The surface this antibody covers on its target, a DUF2922 domain-containing protein from Selenomonadaceae, is made of a strand, one face of a helix and the loops that follow each.

Here is the target: MSTKKQLRMTMTMSSGKEMTMSLADPKDGLTKAEVTTCLQNVIDKKAIVAGEAYPVSIKDIAIQTVDTEKLS

And here is the starting Fv: VH: EVQLVQSGAEVKKPGSSVKVSCKASGGSFSNYAISWVRQAPGQGLEWMGGIIIPIYAKNYAQKFQGRVTITADESTSTAYMELSSLRSEDTAVYYCARSELFGAVFQSWGQGTLVTVSS VL: NFMLTQPHSVSESPGKTVTISCTRSSGSDDDYAFYWYQQRPGSAPTTVIYRTSKNSSGVPDRFSGSIDSSSNSASLTISGLKTEDEADYYCQSDDGLTPGVVFGGGTKLTVL

Antibody residues carry HC or LC, for heavy or light chain, and are numbered sequentially along each; unprefixed residues are the target's. All structures and binding effects come from computation, and none is an experimental result.

At the outset, CDR-H2 makes backbone hydrogen bonds with Ala24 and Lys27. In CDR-H3, HC Phe102 sits among hydrophobic residues of the strand and helix, and HC Glu100 forms a salt bridge with Lys45. The light chain meets Met21 and Val49. Each mutant is built on the incumbent, the best design so far, and compared with it.

## Mutant 1

The interface with HC K58Y, HC L101K and LC Y32L is predicted to be worse than the incumbent's. Beforehand, HC Lys58 pairs its backbone with Ala24, HC Leu101 rests on Cys38, and LC Tyr32 grazes Ala50 and Gly51. The mutant cannot be placed reliably, so the cause stays open.

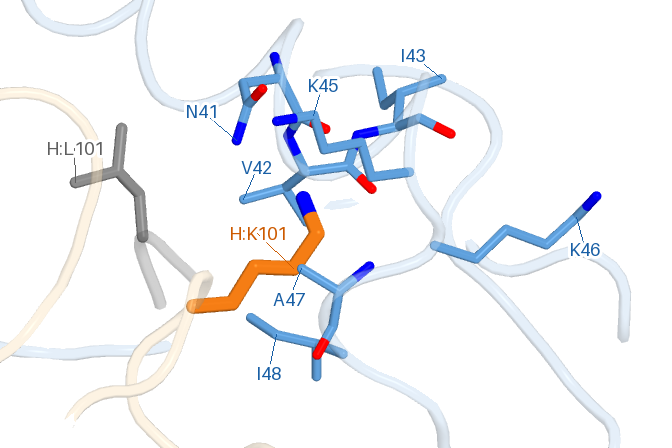
HC L101K laid onto the earlier pose, with the old side chain gray, the new one orange, and target residues including Val42 and Lys45 blue. These views use one predicted model apiece and draw its polar contacts as dashes; the text follows the consensus of the predictions, so the two can differ.

## Mutant 2

Given HC Y56D, LC D31Y and LC R51Y, affinity is expected to decrease. Of the original residues, only LC Arg51 makes substantial contact, against Val49. Again the new geometry is too uncertain to interpret, and we keep the starting design.

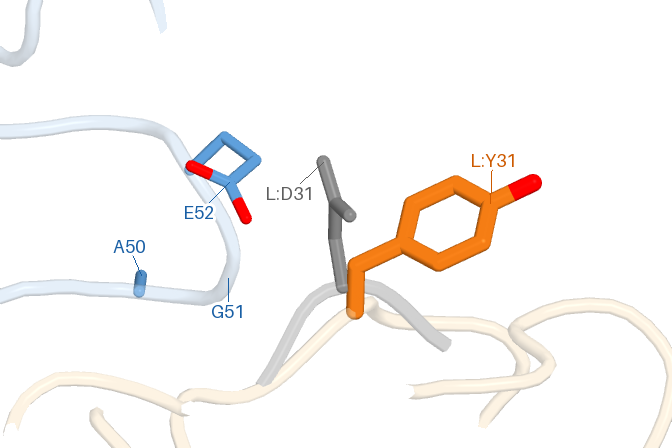
LC D31Y laid onto the earlier pose, beside Ala50, Gly51 and Glu52.

## Mutant 3

With HC F102L, HC G103E and LC A33Y, the modelled association improves greatly, and this becomes the incumbent. In CDR-L1, LC Ala33 reaches only Val49; tyrosine spans Ala47 to Val49 and hydrogen-bonds to the Lys46 backbone. HC Glu103 settles against Ala47, while HC Leu102 keeps Cys38 and Val42 but gives up the phenylalanine's wider reach. A ring covering the loop is an attractive explanation, although we cannot divide the credit.

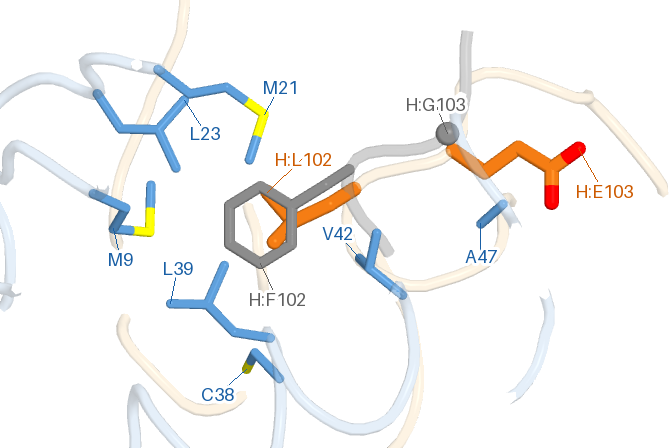
HC F102L and HC G103E, with Met21, Cys38, Val42 and Ala47.

## Mutant 4

Once HC I55L, HC L102V and LC Y33I are in place, the antibody is predicted to bind far more loosely. LC Ile33 lacks tyrosine's hydroxyl, loses the Lys46 bond and merely brushes Ile48. The pose shifts: HC Val102 leaves Cys38 for Asn41 and Lys45, and HC Leu55 trades Leu30 and Glu34 for Val35. The shorter side chains may no longer hold the antibody in position.

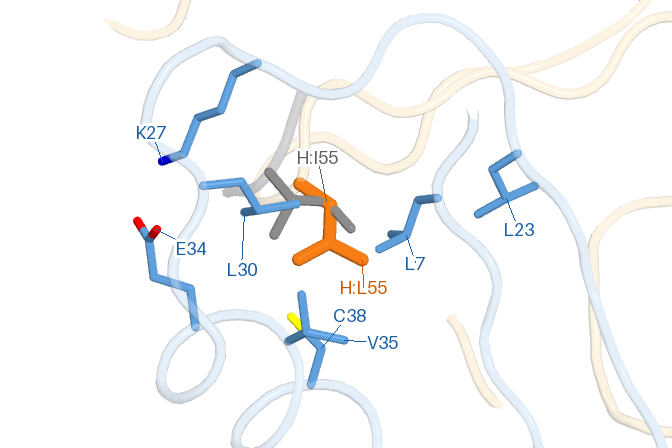
HC I55L among Lys27, Leu30, Glu34, Val35 and Cys38.

## Mutant 5

In predicted binding, HC I55L alone is an improvement, and we carry it forward. This CDR-H2 leucine keeps isoleucine's backbone bond with Lys27 and its contacts with Leu30, Glu34 and Cys38, and adds Val35. Branching farther from the backbone apparently suits the helix face. That also points to the other changes as the trouble in mutant 4.

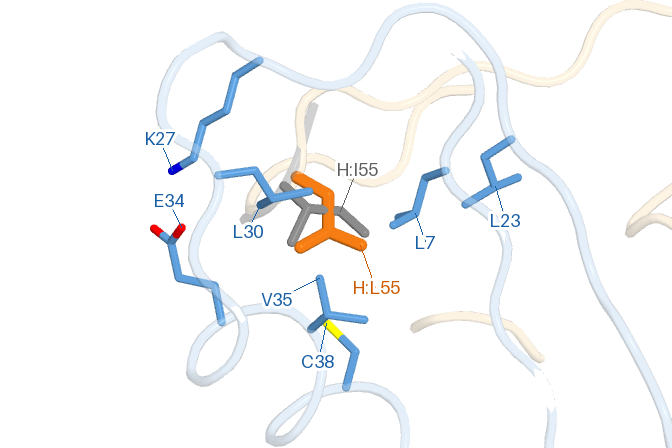
HC I55L on its own, near Leu30, Glu34, Val35 and Cys38.

## Mutant 6

Now look at LC L97S, which leaves computed binding about where it is. In CDR-L3, leucine skims Thr20, and serine skims Thr20 to Ser22. There seems little to lose here, and the incumbent stays.

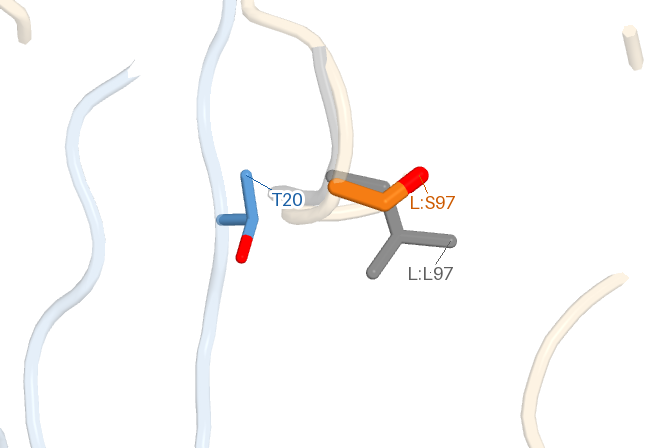
LC L97S beside Thr20.

## Mutant 7

For LC Y32I, LC Y33F and LC T98Q, the modelled interface is worse than the incumbent's. LC Phe33 still covers Ala47 and Val49, but loses Ile48 and the Lys46 hydrogen bond. LC Ile32 lets go of Ala50, while LC Gln98, like threonine, only grazes Ser22. This suggests the hydroxyl matters, though losing the neighbouring ring could also be responsible.

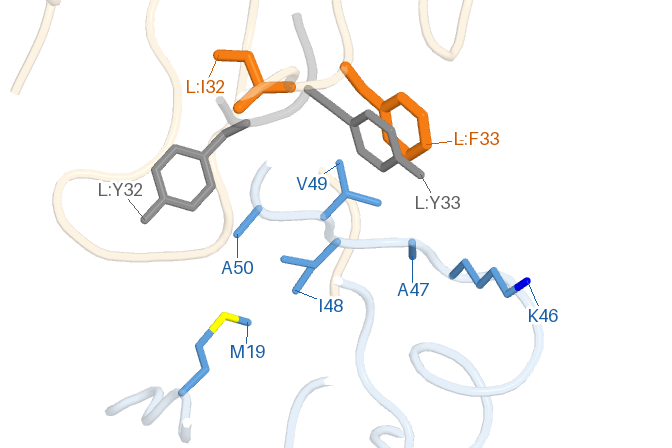
LC Y33F and LC Y32I along Lys46 to Ala50.

## Mutant 8

Given HC N59Q, LC Y32E and LC R51S, affinity is expected to fall sharply. LC Glu32 abandons Ala50, and LC Ser51, in CDR-L2, seems too short to keep arginine's hydrogen bond to the Lys45 backbone. HC Gln59 gains packing on Leu23, but the antibody moves, and CDR-H2 loses contacts with Leu30 and Glu34.

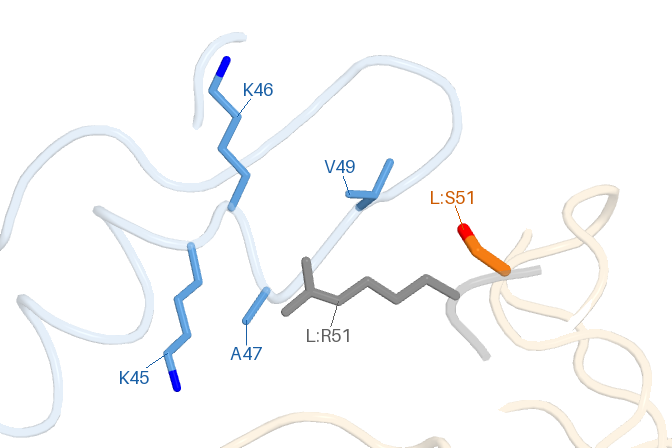
LC R51S with Lys45, Lys46, Ala47 and Val49.

## Mutant 9

With LC D30A, LC L97I and LC P99L, the predicted association seems to hold. LC Ala30 rests on Ala50 as aspartate does, LC Leu99 inherits proline's contacts with Met21 and Leu23, and LC Ile97 remains peripheral. Similar contacts give a similar result, and we keep the incumbent.

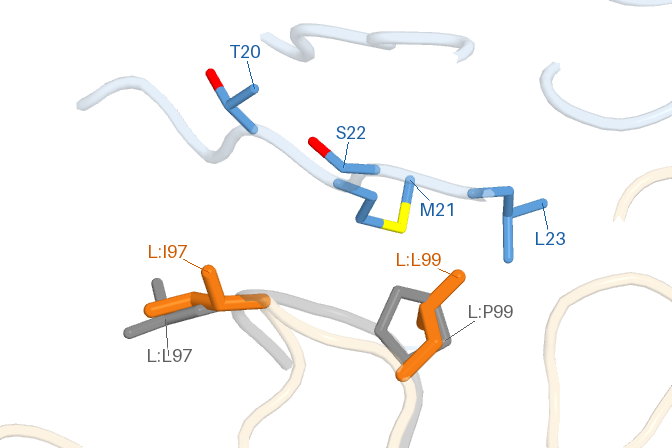
LC P99L and LC L97I along Thr20 to Leu23.

## Mutant 10

Once HC L55A, HC E103Q and LC L97Q are introduced, modelled binding is much looser. HC Ala55 retains the Lys27 bond and Leu30, but no longer reaches Glu34, Val35 or Cys38. HC Gln103 leaves Ala47, and LC Gln97 stays marginal. HC Leu101 and HC Leu102 also lose helix contacts, so poorer coverage of that face is a plausible cause.

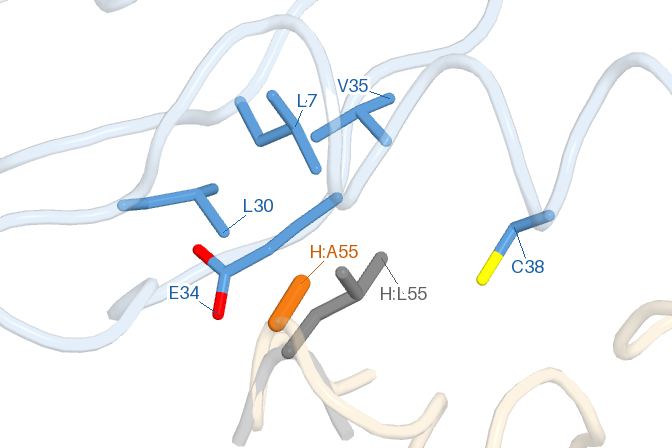
HC L55A facing Leu30, Glu34, Val35 and Cys38.

## Mutant 11

As for binding, the mutant with LC F34V, LC G96Y and LC L97S is predicted to be improved, and all three changes go forward. LC Gly96 hardly reaches Met19, whereas tyrosine lies against Met21 and Ile48, linking hydrophobic side chains of the strand and loop. Neither LC Val34 nor LC Ser97 touches the target consistently, so the tyrosine is the likeliest contributor, though it is not tested alone.

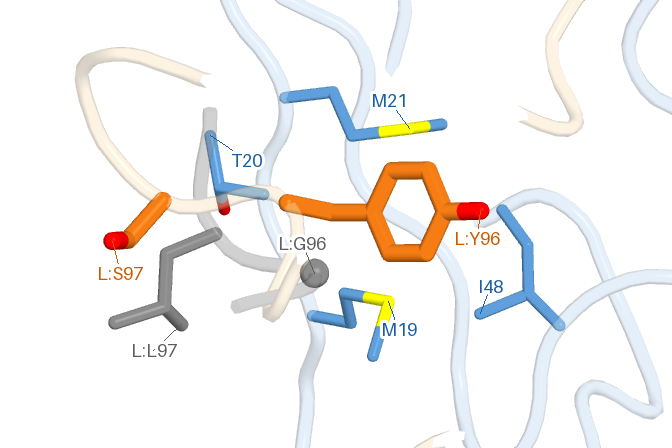
LC G96Y and LC L97S with Met19, Thr20, Met21 and Ile48.

## Mutant 12

The interface with HC A57V, HC L102F and LC Y96F is computed to be worse than the incumbent's. HC Val57 adds Leu7, HC Phe102 reaches Met9, Met21 and Leu23 but drops Cys38, and LC Phe96 exchanges Met21 for Met19. Elsewhere, HC Lys58 loses its hydrogen bond to the Asp25 backbone, and light-chain packing on Ala50 disappears. Any of the changes could contribute.

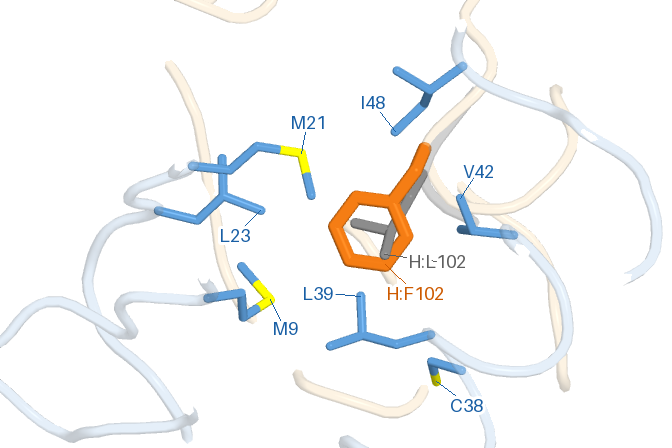
HC L102F among Met9, Met21, Leu23, Cys38, Leu39 and Val42.

## Mutant 13

Given HC A57V alone, affinity is expected to drop steeply. Valine keeps alanine's contacts with Leu23 and Pro26 and adds Leu7. Yet the HC Lys58 bond to Asp25 vanishes again, HC Leu102 loses Cys38, and LC Tyr32 loses Ala50. The branched side chain probably crowds a spot where the backbones run close together. It could account for mutant 12 too, so we cannot blame either phenylalanine there.

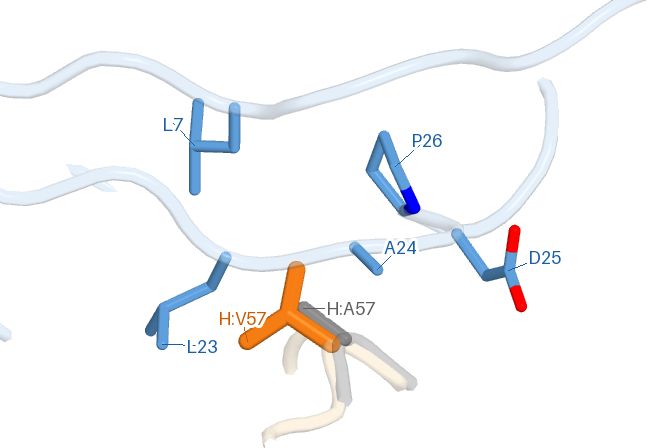
HC A57V beside Leu7 and Leu23 to Pro26.

## Mutant 14

With HC I52V, LC D30G and LC T98S, the modelled association holds roughly steady. HC Val52 makes fuller contact with Leu23, while LC Gly30 and LC Tyr32 slip off Ala50, and LC Ser98 loses a faint touch on Ser22. Gains and losses may cancel; the incumbent stays.

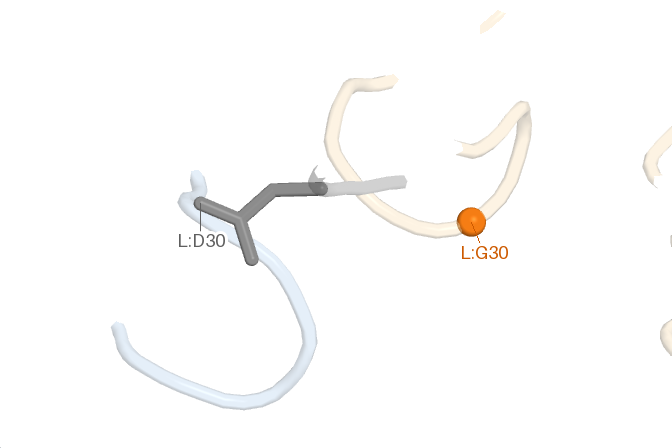
LC D30G, with the old binder laid onto the new pose and no target residue close enough to draw.

## Mutant 15

Now look at HC S30R, HC L101N and LC S97Q, which together hardly move predicted binding. HC Arg30, like serine, makes no lasting contact. HC Asn101 only grazes Cys38, and HC Leu102 loses it, but HC Pro54 picks it up and LC Gln97 gains Met19, perhaps compensating. We keep the incumbent.

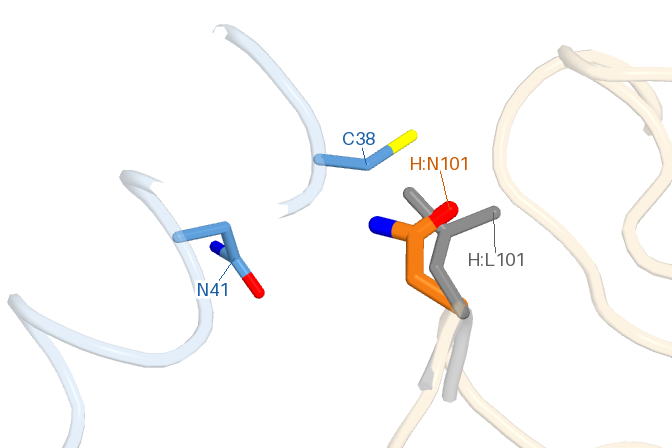
HC L101N beside Cys38 and Asn41.

## What this target wants

The best design is mutant 11, predicted to bind far better than the start. It carries HC I55L, F102L and G103E, with LC A33Y, F34V, G96Y and L97S.

Here is its sequence: VH: EVQLVQSGAEVKKPGSSVKVSCKASGGSFSNYAISWVRQAPGQGLEWMGGIIIPLYAKNYAQKFQGRVTITADESTSTAYMELSSLRSEDTAVYYCARSELLEAVFQSWGQGTLVTVSS VL: NFMLTQPHSVSESPGKTVTISCTRSSGSDDDYYVYWYQQRPGSAPTTVIYRTSKNSSGVPDRFSGSIDSSSNSASLTISGLKTEDEADYYCQSDDYSTPGVVFGGGTKLTVL

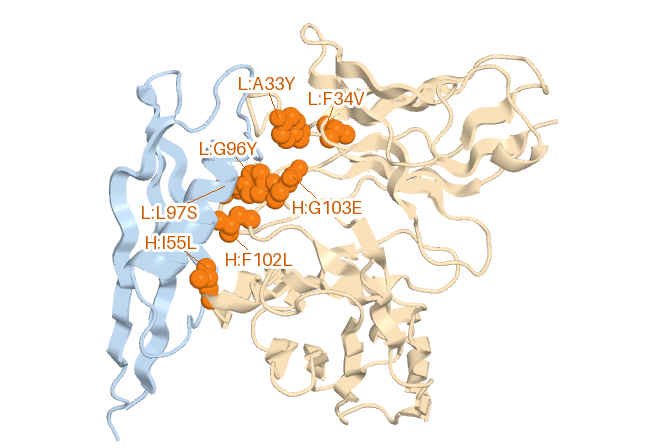
The final complex, with the target pale blue, the binder pale orange and side chains that differ from the start as orange spheres.

The predictions favor a CDR-H2 hydrogen-bonded to the target backbone at Ala24, Asp25 and Lys27, with a small alanine at HC 57 and a leucine at HC 55 reaching the helix. HC Leu102 covers more of that helix, and HC Glu103 meets Ala47, though neither is tested alone.

On the light chain, judging from combined changes, they favor tyrosine at LC 33 along Lys46 to Val49, tyrosine at LC 96 across Met21 and Ile48, and keeping LC Tyr32 and LC Arg51. LC 30 and LC 97 appear tolerant.

Above all, they argue against valine at HC 57, despite its extra contact. More tentatively, they discourage trimming HC 55 to alanine or HC 102 to valine, and removing the side chains that hydrogen-bond to the backbone of Lys45 and Lys46.